# Designing a minibinder for a Nitratireductor DUF3168 protein

The target is a DUF3168 domain-containing protein from Nitratireductor sp., and the sequence used may cover just one domain of it.

Target sequence: MTAAIVLQKALHETLSSDLPLLGLLGAGKVFDEALPDTRPPYVVFAPVTSSDWSTATEAGEEHGIRIEAWSSRKGRLEVANIASVLRDAVLAIAEIEPPHHLVNLVHTTTTIARDDQSGYYRAIVQFRAVTEPR

The starting design is a 75-residue minibinder: GKRYILNIVSIKYRDKNNEIIERLASDISIEVEEGEEVEIPIPRKGASKIVIRYELLDPETKEQVAPFAEEIELN

Predicted starting complex, target first:
Amino acid sequence: MTAAIVLQKALHETLSSDLPLLGLLGAGKVFDEALPDTRPPYVVFAPVTSSDWSTATEAGEEHGIRIEAWSSRKGRLEVANIASVLRDAVLAIAEIEPPHHLVNLVHTTTTIARDDQSGYYRAIVQFRAVTEPR
Amino acid sequence: GKRYILNIVSIKYRDKNNEIIERLASDISIEVEEGEEVEIPIPRKGASKIVIRYELLDPETKEQVAPFAEEIELN
């Protein structure tokens, strides 16, 4: 499996089993792809993007991670809470499946906006990861 | 001179056979000026070679100034 696929597995397993997040979402609300009629609250992944990040002597990859949280509550409080909890859960990931090594995982941005089409609030939570071979 | 953020991503310790003794994740971020001398204490840990993977970021946008990683080797 590629580093990107191993990283996606770690992200999904982590968020699907995080007790604080389950308390906010309920069971079965972490998706790889949201269907049009999915009811908030929920969390959905974009596919991990990857590019070569090797140096002269050290092989490596850089990964972009984008995770969305959605809320149907009036106001931004629920989606902000979900975003905060998922951010903490992702940042706690220390390891990914061999032969890949997680070198670095950082949060880059969170943006919250109301989606005019649905009236729901959406948080976009983005991270950057660096991986290399073990 | 121009200012950057020096972001150290990892520190790897290798023996004389180029085998990894230890690797450490790093979140060291230091604002530096072009041409500035900066001291970062890095223990030797019995290594023959220490490889530091880093990047330079724009201090205002926090974006990479180049799309690739850089390294420093200490022998």

The site is a set of target strands bearing Trp53's neighbors Ser51 and Asp52, along with Glu62, His101, Asn104, Arg128 and Glu132, plus the loop from Trp53 to Gly60. All structures and outcomes here are computed predictions, with no assay behind them. Each variant is built on the running best and compared with it, beginning with the starting design.

## Around the target's Trp53 and Glu58

The first variant is K12Y+R53E. Binder Lys12 forms salt bridges with target Glu58 and Glu132. Binder Arg53 also pairs with Glu132, lies against the target's Trp53 and hydrogen-bonds to the loop's backbone. The result is a large predicted loss, and the model cannot place the binder reliably. Removing positive charges and adding a negative one beside an acidic patch is the likely problem, though the changes cannot be separated.

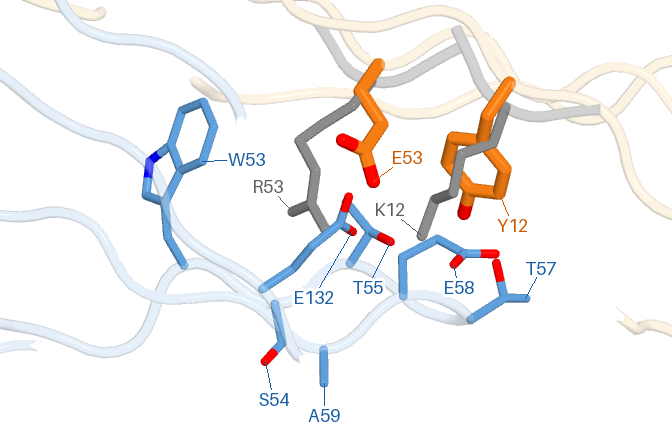
K12Y+R53E overlaid on the earlier pose near target Trp53, Glu58 and Glu132, with old side chains in gray, new ones in orange and target residues in blue. Here and below, any dashes link polar atoms that lie close in one sampled model; a bond that most other predictions lack is treated as absent in the text.

In E55A+A69Q, binder Glu55 starts out against target Trp53, paired with Arg128 and close to the like-charged Glu62, while binder Ala69 rests on target Thr55. This variant is predicted to bind more weakly. No dependable pose emerges, so the lost salt bridge and crowding by glutamine are both only guesses.

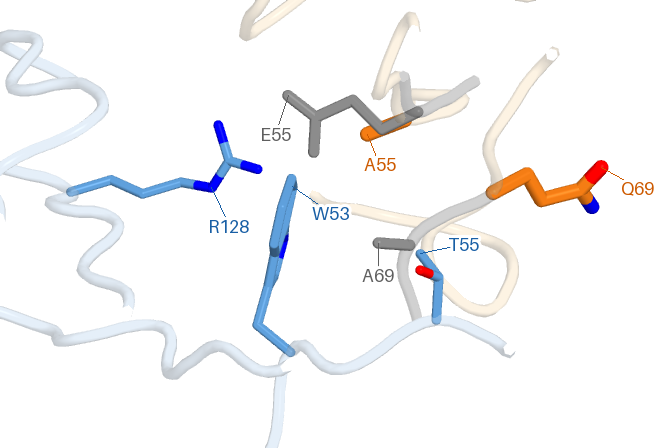
E55A+A69Q with target Trp53, Thr55 and Arg128.

Q64F replaces a binder loop residue that hydrogen-bonds to target Glu62. The predicted effect is negative. The phenylalanine settles against target Trp53, and binder Arg53 picks up contact with target Glu58, but the added packing apparently does not repay the loss of a polar partner for Glu62.

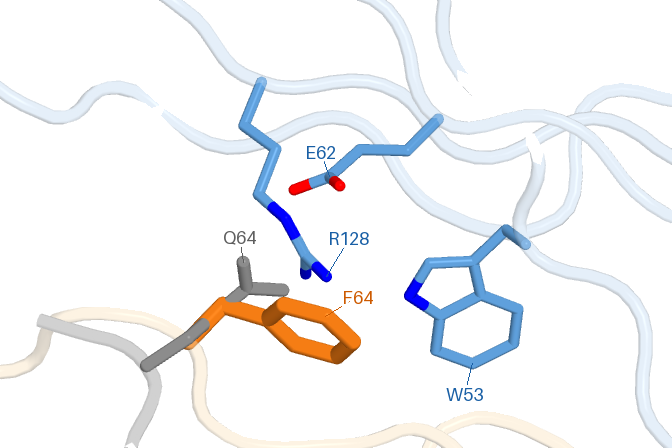
Q64F with target Trp53, Glu62 and Arg128.

K12E+A69L alters the binder lysine that bridges target Glu58 and Glu132, and the alanine on target Thr55. By the model, it is far less likely to bind, and its position on the target is uncertain. Glutamate would be expected to repel the lysine's former partners, and leucine may be too bulky against the loop.

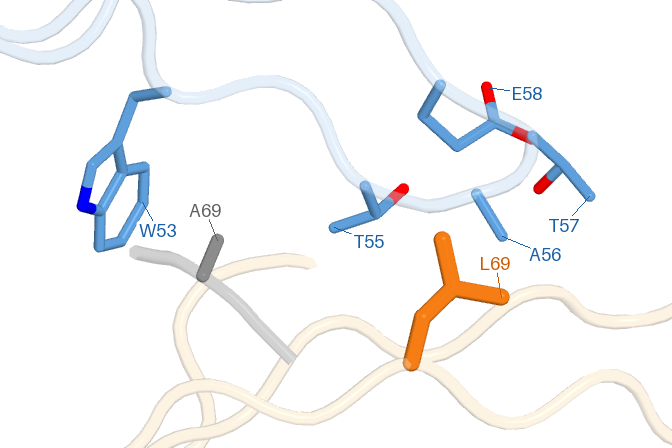
The A69L change, overlaid on the earlier pose, with target Trp53 and Thr55 through Glu58.

Next is R53K+E71M. Binder Arg53 holds the target's loop backbone, Trp53 and Glu132, and binder Glu71 hydrogen-bonds to target Thr57 near Glu58. The pair is predicted to be deleterious, with no trustworthy pose to inspect. Lysine keeps the charge but lacks arginine's flat group of hydrogen-bond donors, and methionine is a poor partner for a hydroxyl. Either could be responsible.

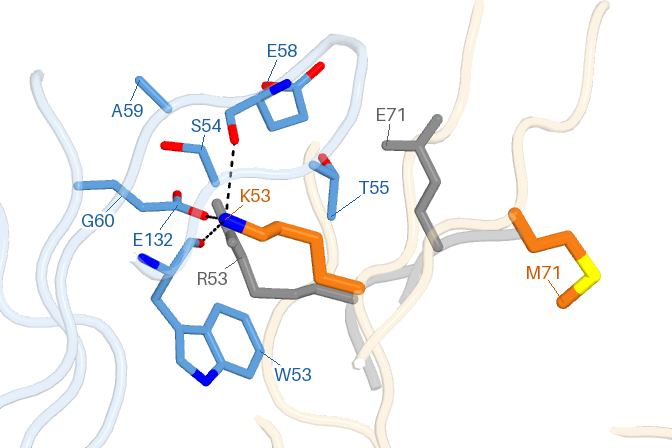
R53K+E71M with target Trp53, Thr55, Glu58 and Glu132.

## Along the binder's fifth strand

P67K+A69G changes binder Pro67, which only grazes target Trp53, and Ala69, which sits on target Thr55. This brings a large predicted gain and becomes the running best.

The new Lys67 forms a salt bridge with target Glu62, hydrogen-bonds to Ser51 and the backbone of Asp52, and lies along Trp53. Gly69 makes only light contact with the loop. Elsewhere, binder Lys12 and Arg14 add packing on target Glu132 and Glu58 respectively, binder Lys49 gains a hydrogen bond to target Thr57, and binder Arg53 lets go of Glu58's backbone. Lysine plausibly supplies a missing countercharge while glycine lets the strand approach more closely, but this variant cannot divide the credit.

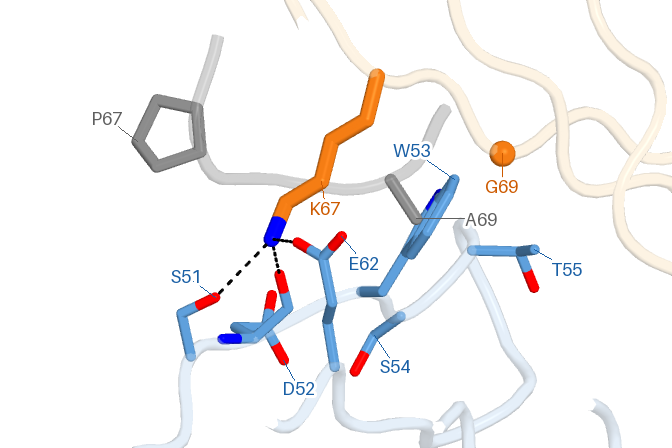
P67K+A69G with target Ser51 through Thr55 and Glu62, the old binder overlaid on the new pose.

E71D shortens a binder side chain that now packs along target Thr55, Ala56 and Thr57, hydrogen-bonding to the threonines and to the backbone of Ala56 and Thr57. The predicted effect is positive, and Asp71 joins Lys67 and Gly69 in the running best. Aspartate keeps those hydrogen bonds while packing only on Thr57. A shorter side chain probably makes the same bonds with less flexibility to give up.

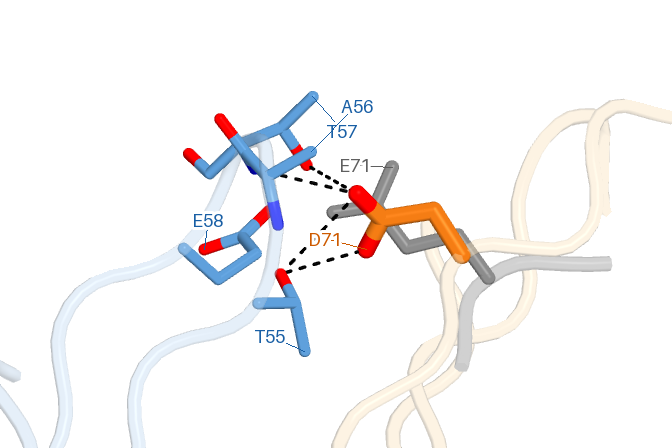
E71D with target Thr55, Ala56, Thr57 and Glu58.

R53S+K67R changes binder Arg53, with its links to the target's loop and Glu132, and binder Lys67, which reaches target Ser51, Asp52, Trp53 and Glu62. A large predicted loss follows, and the model finds no convincing placement. Serine is probably too short to do the arginine's work, although Arg67 might also fit poorly.

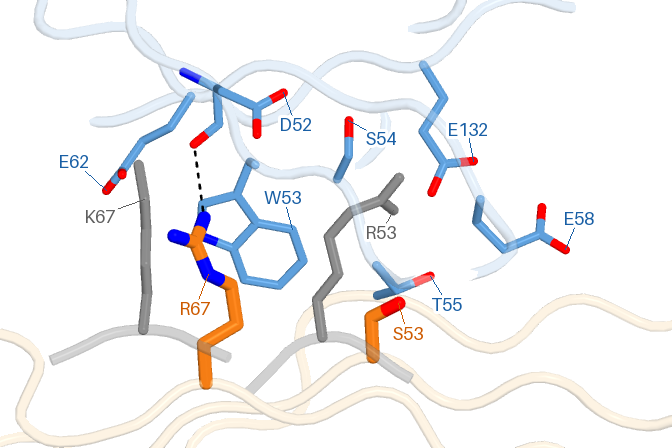
R53S+K67R with target Asp52, Trp53, Glu62 and Glu132.

## Facing the target's Thr55 to Glu58 stretch

In S10N+R14Y, binder Ser10 just brushes target Val103, while binder Arg14 packs against target Glu58 and forms a salt bridge with it. The variant is predicted to bind much more weakly. Asn10 now packs on Val103, and Tyr14 touches and hydrogen-bonds to Glu58, but binder Lys49 also loses its salt bridge there. Binder Arg23 trades a hydrogen bond to target Pro133's backbone for one to His101. Weaker charge pairing around Glu58 is a plausible cause, though Asn10 may contribute.

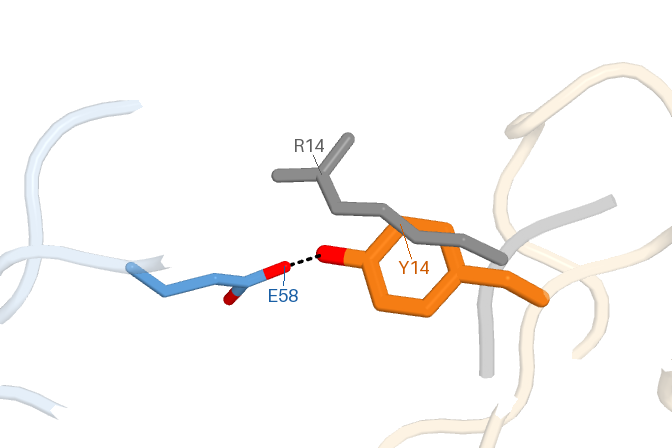
The R14Y change with target Glu58.

K49I replaces the binder lysine that hydrogen-bonds to target Thr57 and pairs with Glu58. On its own, it is predicted to be strongly deleterious. Isoleucine makes no lasting contact with the target, and binder Lys12 stops packing on target Glu132. This position seems to need a long side chain with a positive tip.

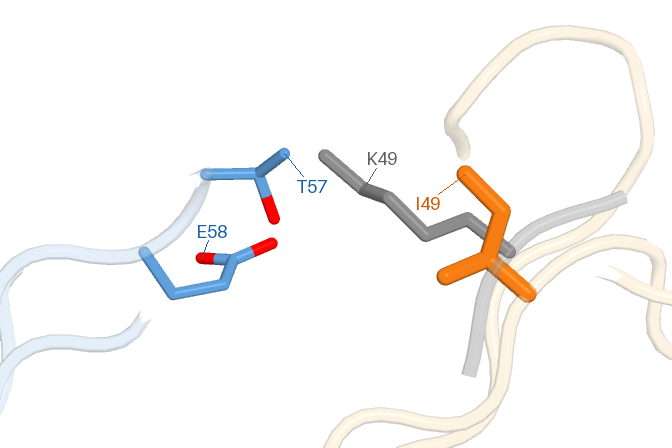
K49I with target Thr57 and Glu58.

D71Y swaps out the binder aspartate that is hydrogen-bonded to target Thr55, Ala56 and Thr57. The predicted effect is strongly negative. Tyrosine packs on Ala56 and Thr57 but makes none of those bonds. The loop's hydroxyls and backbone evidently suit a compact carboxylate better than a ring.

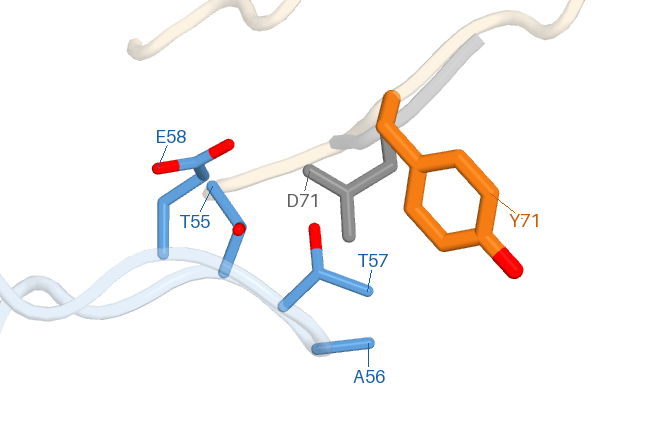
D71Y with target Thr55 through Glu58.

N7H+V51I changes binder Asn7, which scarcely reaches target Arg128, and binder Val51, which sits against target Thr55 and Glu58. The pair is predicted to be neutral and is not kept. Histidine stays just as peripheral and isoleucine touches the same residues as valine, which probably explains the tie.

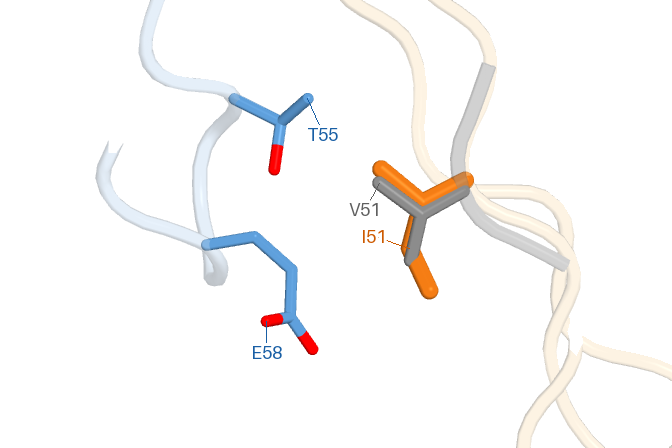
V51I, from N7H+V51I, with target Thr55 and Glu58.

E31P+V51I combines that change at the Thr55 and Glu58 contact with one at binder Glu31, which has no persistent target contact. Predicted binding is essentially unchanged, so the running best stands. Pro31 also stays off the interface, and Ile51 packs as valine does.

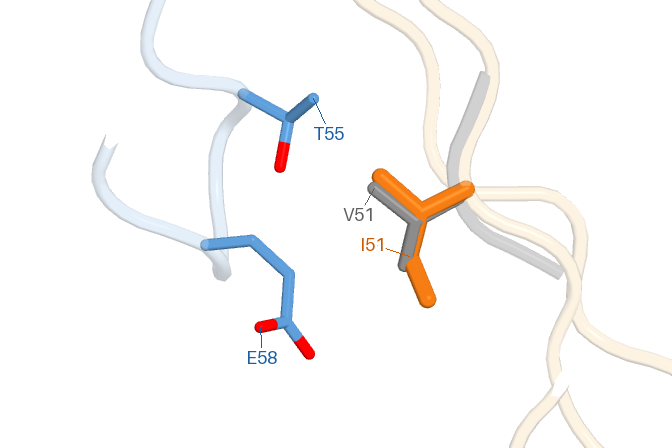
V51I, from E31P+V51I, with target Thr55 and Glu58.

## The binder's third and fourth strands and their neighbors

S29T adds a methyl group to a residue on the binder's third strand that has no regular contact with the target. There is no clear predicted gain or loss, and it is not carried forward. Threonine stays clear of the target too, so it has little apparent way to matter.

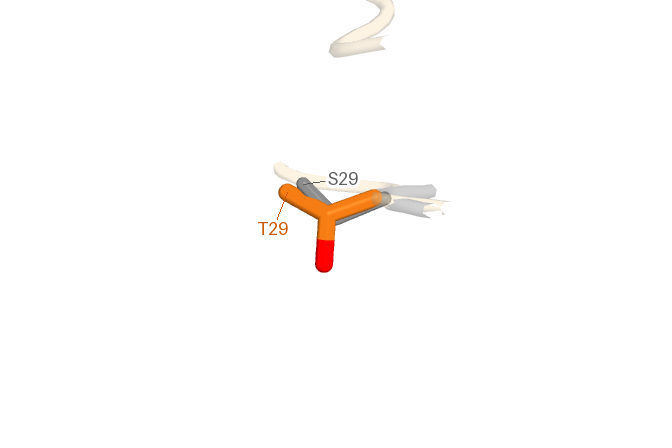
S29T, with no target residue near enough to be drawn.

K49L+V51N changes binder Lys49, the partner of target Thr57 and Glu58, and binder Val51, which rests on target Thr55 and Glu58. The model rates it much less likely to bind.

The binder shifts on the target. Leu49 makes no stable contact, while Asn51 hydrogen-bonds to Thr57 and touches Glu58. Binder Val9 gains contacts with target Asn104 and Val130, but binder Lys12 and Arg14 lose some packing, and Arg23 loses its bond to target Pro133. Given K49I, removing the lysine could be explanation enough, leaving Asn51's effect unknown.

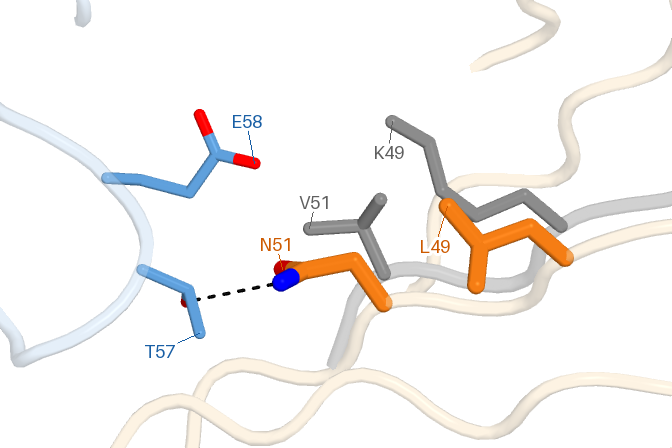
K49L+V51N with target Thr57 and Glu58, the old binder overlaid on the new pose.

In K12R+Y54G, binder Lys12 packs and pairs with target Glu58 and Glu132, whereas binder Tyr54 hardly meets target Trp53. The outcome is a large predicted loss. Arg12 keeps the salt bridges, giving up only the packing on Glu58, and Gly54 is as marginal at the interface as tyrosine. The contacts do little to explain this. Glycine may destabilize the binder's own strand, but the changes are not tested apart.

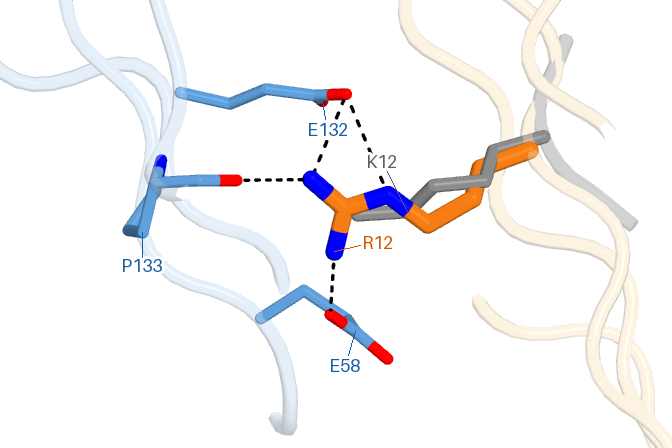
The K12R change with target Glu58, Glu132 and Pro133.

V51I is then tried alone, at the binder position lying against target Thr55 and Glu58. It is predicted to be neutral, and valine stays. Isoleucine makes the same contacts, suggesting room for an extra carbon but no reward for it.

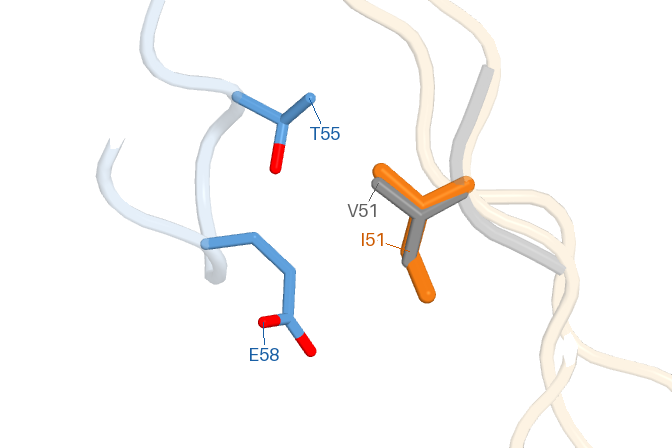
V51I alone with target Thr55 and Glu58.

## Opposite the target's Glu62 and Thr57

K67P restores the starting proline in place of the binder lysine that contacts target Ser51, Asp52, Trp53 and Glu62. This variant is predicted to bind more weakly. Proline packs on Trp53 but cannot supply the hydrogen bonds or salt bridge. Since Gly69 remains, the comparison shows that Lys67 helps in its own right, probably through those polar contacts.

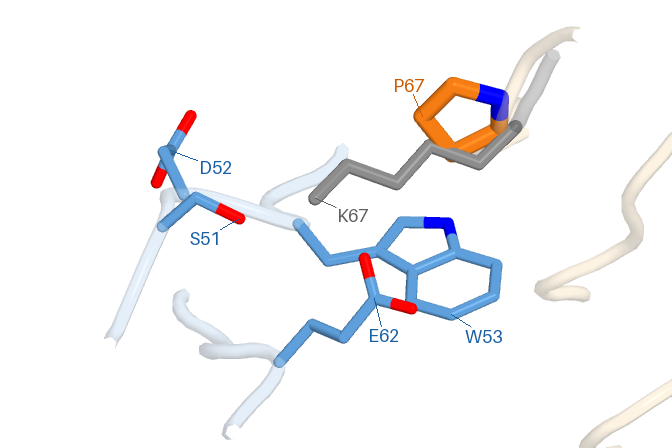
K67P with target Ser51, Asp52, Trp53 and Glu62.

K49Y+D71E changes binder Lys49, which engages target Thr57 and Glu58, and binder Asp71, which hydrogen-bonds along target Thr55 to Thr57. The predicted effect is strongly negative. Tyr49 only skims Glu58, while Glu71 retains the aspartate's contacts. The missing lysine is probably the main cost, with the reversal of E71D adding to it.

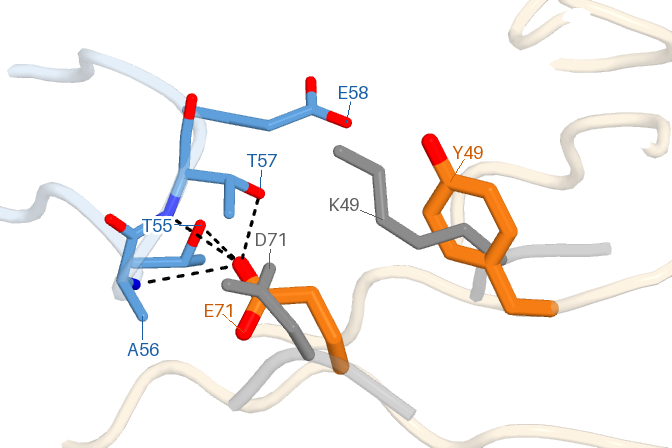
K49Y+D71E with target Thr55 through Glu58.

## What this target wants from a binder

The best design overall carries P67K+A69G+E71D. It shows a large predicted gain over the start, and its interface is modelled with confidence.

Final sequence: GKRYILNIVSIKYRDKNNEIIERLASDISIEVEEGEEVEIPIPRKGASKIVIRYELLDPETKEQVAKFGEDIELN

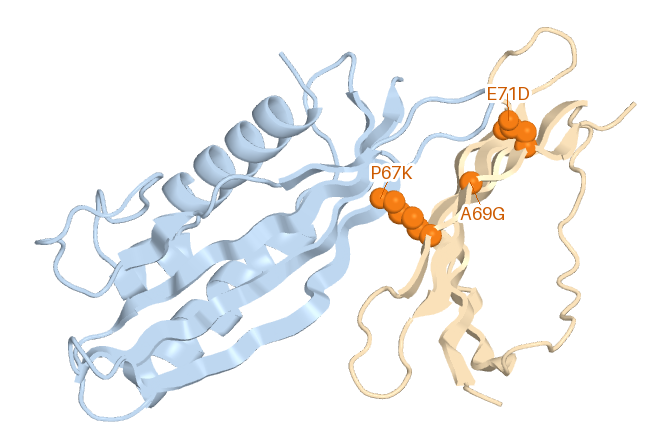
The whole final complex, with the target in pale blue, the binder in pale orange and side chains that differ from the start as orange spheres.

The predictions favor positive charge facing the target's acidic residues. Binder Lys12, Arg14 and Lys49 surround target Glu58, binder Lys12, Arg23 and Arg53 pair with target Glu132, and binder Lys67 meets target Glu62. The evidence is most direct for Lys49 and Lys67. Positions 12, 14 and 53 are only changed alongside others, and Arg23 is untested.

Against the target's Thr55 to Thr57 stretch, the predictions favor a short hydrogen-bond acceptor at binder position 71, with aspartate ahead of glutamate and far ahead of tyrosine. Binder position 51 takes valine or isoleucine about equally. Keeping position 69 small looks prudent, although glycine's contribution is never isolated. Target Trp53 is covered by binder Val9, Arg53, Glu55 and Lys67, and its backbone-bonded neighbor on the binder is Phe68. Binder Gln64 is worth keeping as a polar partner for target Glu62.

The main thing to avoid, by these predictions, is trading a salt bridge or hydrogen bond for hydrophobic or aromatic bulk, which fares poorly at binder positions 49, 64 and 71. Acids at positions 12 and 53 and glycine at position 54 also look risky, while the changes tried at peripheral positions 7, 29 and 31 offer no predicted benefit.